User: The target is a bacterial acyl carrier protein: MDAQTLHDKLTGVFRAVFGSDTLTVTDATTAADVEGWDSLAQINLVVGAEEAFAVRFAVAEIRALKDVGGFKALIATKIQAAGR
The starting antibody Fv, numbered sequentially along each chain, is: VH: QVQLQQSDAELVKPGASVKISCKASGYRLSTSIMHWAKQKPEQGLEWIGYIWTFEGLIKYNEKFKGKATLTADKSSSTAYMQLNSLTSEDSAVYFCKRLLFDHWGQGTTLTVSS VL: DIQMTQSPASLSVSVGETVTITCRASENIDFKLAWYQQKQGKSPQLLVYAADELFDGVPSRFSGSGSGTQYSLKINSLQSEDFGSYYCQHLRRTPGTFGGGTRLEIK

Folding the sequences together gives this model.
């Protein structure tokens, strides 16, 4: 999966969780940058990404995430590990 | 604020079909995920499936494949669950819910009776 | 599918008591567990997610704990509004199955 396709699909996950069809994110985007990105929203984002990318994350990996760029890197790692 | 309003209780005969609606307000259904669950007093809660119209994803619990069909109408911001070939085992309260955890509909009671 | 075994099925207790409800998963669910409270005639309401994270607005007398296959919900100093039914749900993968529930009744 190329980087732009990954970014676009992850943006779709953000839009689903925050109920917005205009929300955009960058690699530098953090929870402080998005209104309503609390712990519950984070869990919904993670589960949404698991479904969208057909991958699974450990809780320790989730708790280590700091920004969208880190999330994209984790997704890419999981896709690669699955031989896709 | 997010609100999910479900259609009224249904009393139907065995063998019929029913379509339960869940109208969403306070967010865009076309971009979000709607889950459905079944509750019977003696059997508790069961996850039926979800529909995520933006990604084109629909997923069912194997137990409900062929029983339930999930659809959504973006223009009316309404999700639907159709239940087919009804039996007394389908009598339950059915809930829609946004995402995994938050904002449940009020429930729709289905009674399947001769 | 992952089976969730919840116990006890019912419990009769007095206000002020401490209650522990447990859920055992048939396989490791890696803290991916939610607890819900359901009042008579109402929809379930989230109490705890990620096994030990308290949802906003839930009183601190509620707490979740556990790891692997064993998880618990604890209610310290039970209040009259805490009576009702409680359910766990795993979120490890689809289908996210529920425990059988615990009916908490006033003694």
């Amino acid at each position: 999966m190329d980087a732009q396709t990954l970014h676009d699909k992850l943006t779709g996950v953000f839009r689903a969780v925050f109920g917005s069809d205009t929300l955009t994110v960058t690699d530098a985007t953090t929870a402080a940058d998005v209104e309503g990105w609390d712990s519950l929203a984070q869990i919904n984002l993670v589960v949404g990404a698991e479904e969208a990318f057909a991958v699974r994350f450990a809780v320790a990996e989730i708790r280590a995430l700091k920004d969208v760029g880190g999330f994209k890197a984790l997704i890419a790692t999981k896709i690669q590990a699955a031989g896709r | 604020q997010v609100q999910l309003q479900q259609s009224d209780a249904e009393l139907v005969k065995p063998g019929a079909s029913v379509k339960i609606s869940c109208k969403a307000s306070g967010y865009r259904l076309s971009t979000s995920i709607m889950h459905w669950a079944k509750q019977k007093p003696e059997q508790g809660l069961e996850w039926i499936g979800y529909i995520w119209t933006f990604e084109g994803l629909i997923k069912y619990n194997e137990k409900f494949k062929g029983k339930a069909t999930l659809t959504a109408d973006k223009s009316s911001s309404t999700a639907y669950m159709q239940l087919n070939s009804l039996t007394s085992e389908d009598s339950a309260v059915y809930f829609c819910k946004r995402l995994l955890f938050d904002h449940w509909g009020q429930g729709t009671t289905l009674t399947v009776s001769s | 599918d992952i089976q969730m075994t919840q116990s006890p099925a019912s419990l009769s207790v007095s206000v002020g008591e401490t209650v522990t409800i447990t859920c055992r998963a048939s396989e490791n669910i890696d803290f991916k567990l939610a607890w819900y409270q359901q009042k008579q005639g109402k929809s379930p309401q989230l109490l705890v997610y990620a096994a030990d994270e308290l949802f906003d607005g839930v009183p601190s007398r509620f707490s979740g704990s556990g790891s692997g296959t064993q998880y618990s919900l604890k209610i310290n100093s039970l209040q009259s509004e805490d009576f009702g039914s409680y359910y766990c749900q795993h979120l490890r993968r689809t289908p996210g199955t529920f425990g059988g529930g615990t009916r908490l009744e006033i003694k």

Expert: Nothing here is measured in a lab; every structure and outcome is a computed prediction.

User: What does VL F55A do in round 1?

Expert: The predicted effect is neutral, so the start remains the working design. This CDR-L2 ring rests on the target's L40, which alanine no longer reaches. VH F101 and VL Y49 also cover L40, perhaps making the ring dispensable.

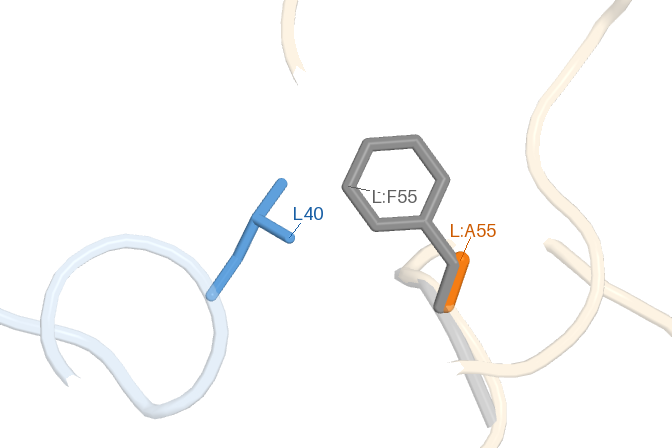
VL F55A beside target L40, with the old side chain gray, the new one orange and the target blue. Throughout, dashed lines are the polar contacts of just the one model drawn; the text follows the consensus of the predictions, so the two can differ.

User: Round 2 combines VH Y50H, VL D30V and VL K32H. What happens?

Expert: This is expected to be a much weaker binder and is dropped. Originally, VH Y50 hydrogen-bonds to target E51, VL D30 to the target's V59 backbone, and VL K32 to its F57 backbone, while also forming a salt bridge with target E50. The mutant cannot be placed reliably, so its contacts are unknown and no single mutation can be blamed.

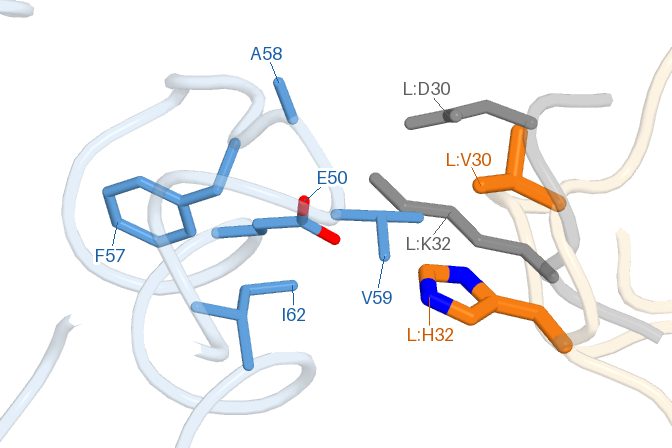
VL D30V and K32H with target E50, F57, A58, V59 and I62.

User: And VH R28N in round 3?

Expert: Predicted binding holds level, and the working design stays. In CDR-H1, arginine lies against target G19 and forms a salt bridge with D21. Asparagine hydrogen-bonds to D21 instead, while VH T31 loses a backbone bond to target A16. The positive charge seems unnecessary.

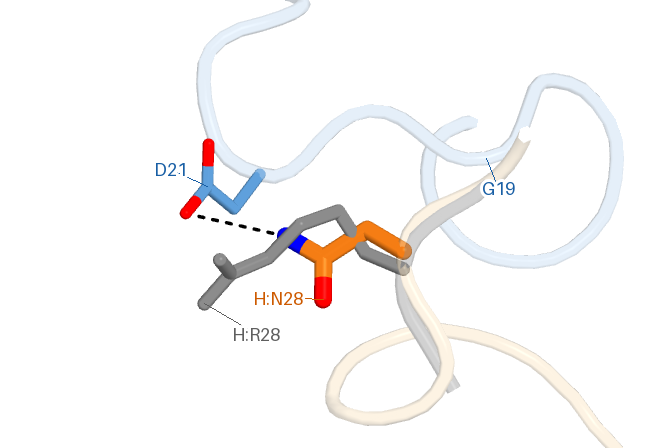
VH R28N near target G19 and D21.

User: How do VH W52T and VL Y49I fare in round 4?

Expert: The predicted effect is negative, so neither is kept. The CDR-H2 tryptophan covers target V13, A16 and A52, whereas threonine makes no lasting contact. At VL framework position 49, isoleucine retains target L40 and I43 but loses S39. VH gains hydrogen bonds to target E51 and loses those to A16. Uncovering a hydrophobic patch is a plausible cost, though the mutations are not separated.

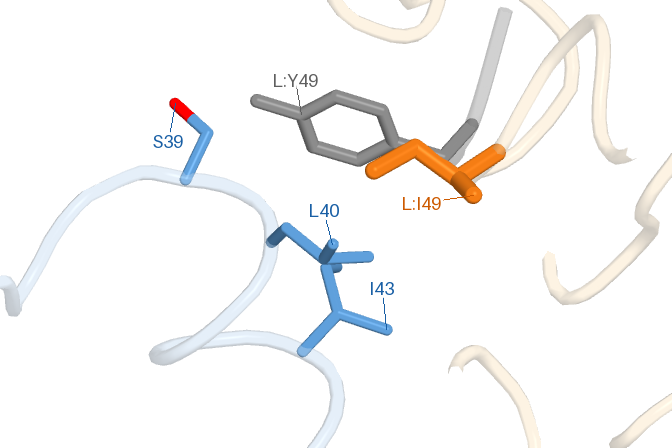
VL Y49I against target S39, L40 and I43.

User: What about VH E55F in round 5?

Expert: It is predicted to boost binding and joins the working design. The CDR-H2 glutamate gives up a salt bridge with target K9, but phenylalanine lies against K9, G12, V13 and A52, and nearby VH W52 adds target G48. Covering this largely nonpolar helical surface appears to be worth more than the charge pair.

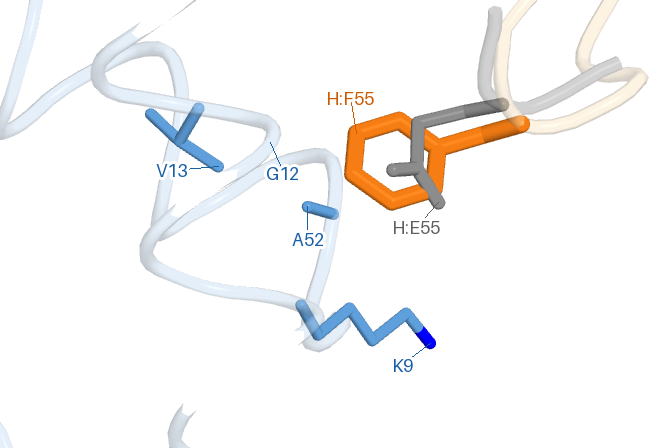
VH E55F with target K9, G12, V13 and A52.

User: Round 6 brings VH K59N, L99E and L100Y. What is the result?

Expert: The trio is predicted to diminish binding sharply and is discarded. VH position 59 loses its salt bridge with target E51. In CDR-H3, L99 sits on target V17 and N44, but glutamate holds no contact. Y100 takes over that spot, abandoning the leucine's contact with target V47. A charge probably suits this greasy region poorly, but any of the three could contribute.

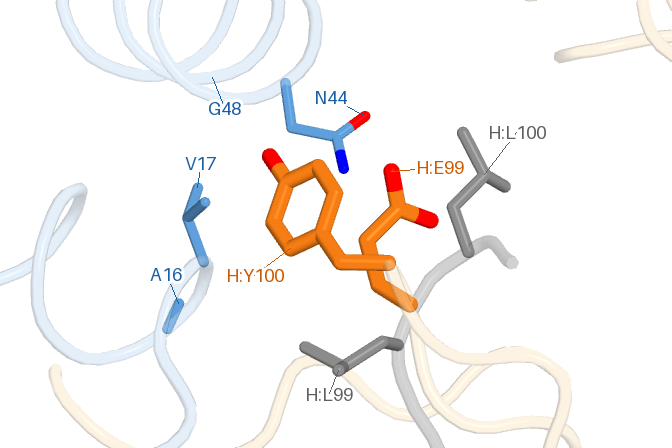
VH L99E and L100Y near target A16, V17, N44 and G48, with the old binder overlaid on the new pose.

User: What does VH F55V give in round 7?

Expert: An expected weaker binder, so phenylalanine stays. Valine only grazes target K9 and misses G12, V13 and A52. Being hydrophobic is apparently not enough here; the side chain also needs reach.

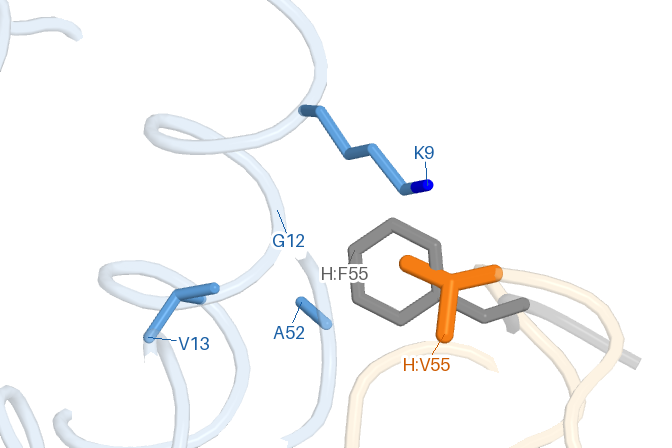
VH F55V with target K9, G12, V13 and A52.

User: And VH R98K with VH D102F in round 8?

Expert: The predicted effect is negative, and both are left behind. In CDR-H3, arginine hydrogen-bonds to the target's V17 backbone, whereas lysine just brushes A16 and V17. F102 reaches target L40, which aspartate does not, but VH S32 loses its bond to target A16. Lysine keeps the charge, so arginine's shape may matter, though the phenylalanine could also be responsible.

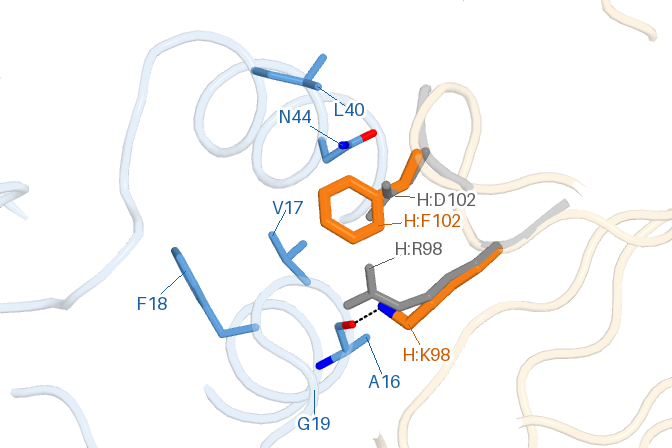
VH R98K and D102F near target A16, V17, F18, G19, L40 and N44.

User: Round 9 is VL R93E. How does it compare?

Expert: No real change in binding is predicted, and it is not adopted. The CDR-L3 arginine hardly meets target R56, while glutamate rests against it. The charges are now complementary, but no salt bridge appears.

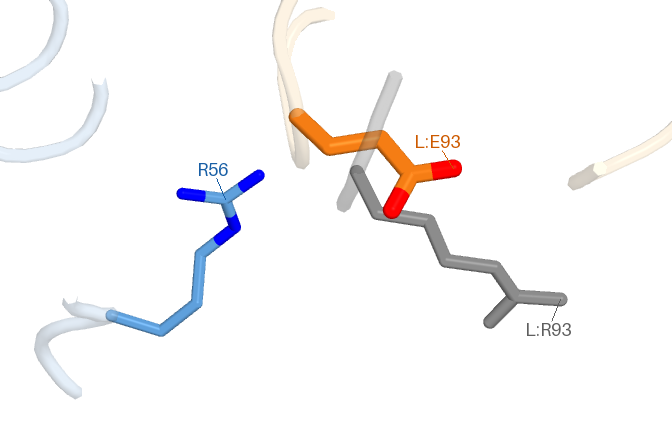
VL R93E beside target R56.

User: What follows from VH R28P and VL R92F in round 10?

Expert: This is expected to be a stronger binder, and both enter the working design. Proline trades the salt bridge with target D21 for contact along the G19, S20 and D21 loop. In CDR-L3, F92 makes a backbone hydrogen bond to target R56, which arginine only skims. Loop fit or the removal of a like charge could help; the credit is shared.

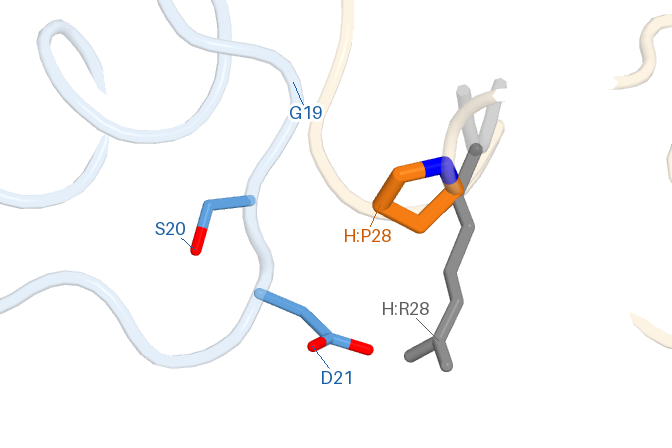
VH R28P along target G19, S20 and D21.

User: And VH F54Y in round 11?

Expert: The predicted effect is positive, so tyrosine is carried forward. Both CDR-H2 rings lie on target G12, whose lack of a side chain leaves room for a flat group. The hydroxyl forms no evident new bond, so the contacts do not explain the gain.

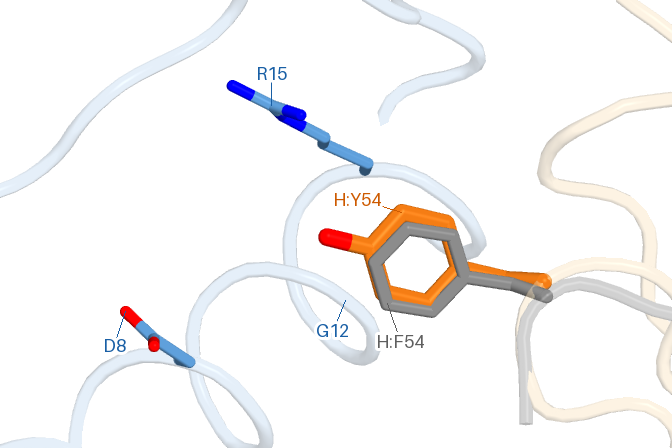
VH F54Y near target D8, G12 and R15.

User: What about VL F31E in round 12?

Expert: Predicted binding is about unchanged, and phenylalanine remains. By now this CDR-L1 ring scarcely reaches target V59. Glutamate makes no stable contact, and VL D30 loses its bond to the V59 backbone, suggesting that this edge contributes little.

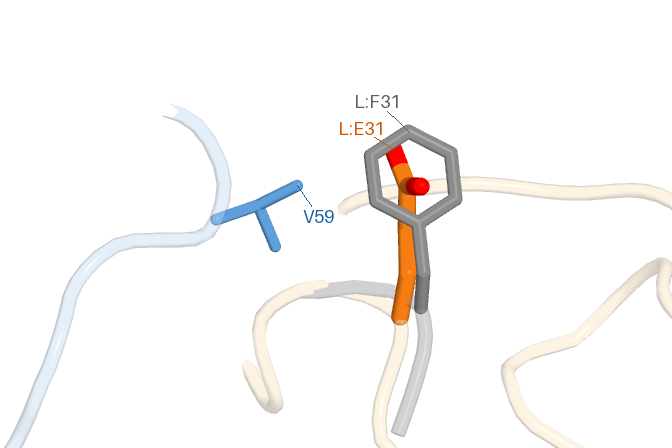
VL F31E near target V59.

User: Round 13 pairs VH Y50R with VL D30P. What comes of it?

Expert: A far weaker binder is expected, so the working design stands. Arginine replaces tyrosine's hydrogen bond and packing on target E51 with a salt bridge, but VH K59 loses its own. Proline loses the bond to target V59. VH R98 and VL K32 also lose their bonds to the target's backbone. The new charge pair may disturb a wider network, although proline's share is unknown.

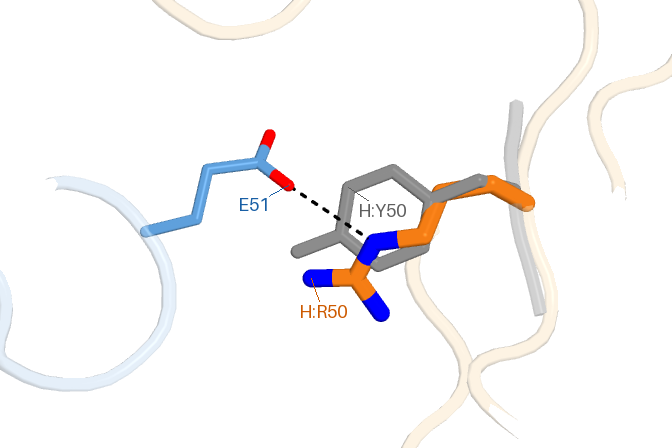
VH Y50R beside target E51.

User: How do VH T31V, VL K32R and VL T94L do in round 14?

Expert: Together they are predicted to boost binding, and all are kept. VH V31 extends threonine's contacts with target R15 and D21 to A16, G19 and S20. VL R32 preserves the target E50 salt bridge and F57 backbone bond, despite approaching positive R56. VL L94 leans on target E51, which threonine barely reaches. Broader packing may explain the gain, which comes even as VL D30 loses its hydrogen bond.

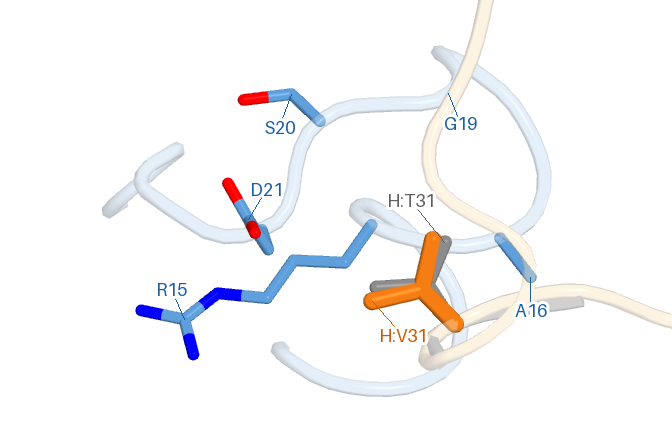
VH T31V with target R15, A16, G19, S20 and D21.

User: And VH P28N in round 15?

Expert: The predicted effect is neutral, so proline stays. Asparagine hydrogen-bonds to target D21 and, through its backbone, to G19. VH S32 regains target A16, while VH V31 and I33 lose some packing. Polar bonds and close fit seem interchangeable here.

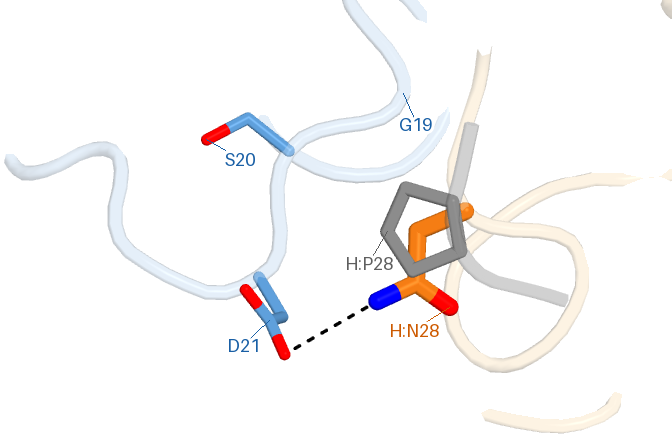
VH P28N along target G19, S20 and D21.

User: What do VL E53M and L91F do in round 16?

Expert: Their predicted effect is positive, and both are adopted. Neither original residue holds a target contact. M53 in CDR-L2 merely grazes target S39, but F91 in CDR-L3 settles on I43 and V47. VL A50 also gains target I43, and VL Y49 bonds to the L40 backbone. Fuller coverage of this hydrophobic helix is a likely reason, though neither mutation is tested alone.

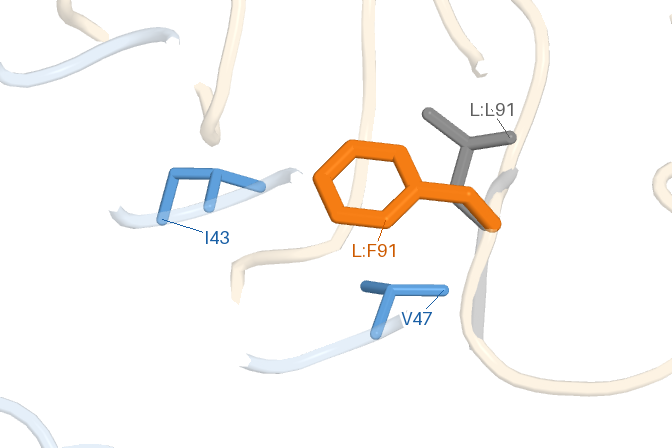
VL L91F against target I43 and V47.

User: Which design is best overall?

Expert: The one from round 16, confidently modelled and expected to be a much stronger binder than the start. It carries VH R28P, T31V, F54Y and E55F, plus VL K32R, E53M, L91F, R92F and T94L.

Its sequence is: VH: QVQLQQSDAELVKPGASVKISCKASGYPLSVSIMHWAKQKPEQGLEWIGYIWTYFGLIKYNEKFKGKATLTADKSSSTAYMQLNSLTSEDSAVYFCKRLLFDHWGQGTTLTVSS VL: DIQMTQSPASLSVSVGETVTITCRASENIDFRLAWYQQKQGKSPQLLVYAADMLFDGVPSRFSGSGSGTQYSLKINSLQSEDFGSYYCQHFFRLPGTFGGGTRLEIK

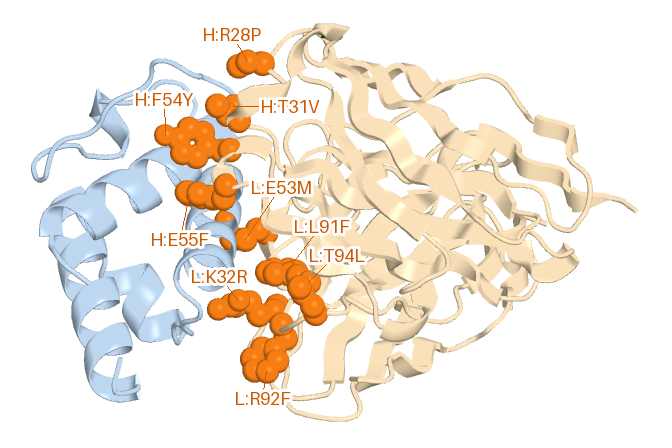
The final complex, with the target pale blue, the binder pale orange and the mutated side chains as orange spheres.

User: What does this target want from a binder?

Expert: The predictions favor broad hydrophobic coverage of two helical surfaces. The target's K9, G12, V13 and A16 face takes aromatics at VH 52, 54 and 55, with tyrosine preferred at 54. Its L40, I43, N44 and V47 face, with nearby V17, takes leucines at VH 99 and 100 and rings at VH 101, VL 49 and VL 91.

They also favor keeping the polar anchors: VH Y50 and K59 on target E51, a long basic residue at VL 32 on target E50, and VH R98 on the target's V17 backbone. VH 28 and VL 31, 55 and 93 tolerate the substitutions tried.

They disfavor valine at VH 55 and, less certainly because these come in combinations, shrinking VH W52, charging VH 99, or replacing VH Y50, K59 or R98. A new salt bridge alone is no assurance of stronger predicted binding.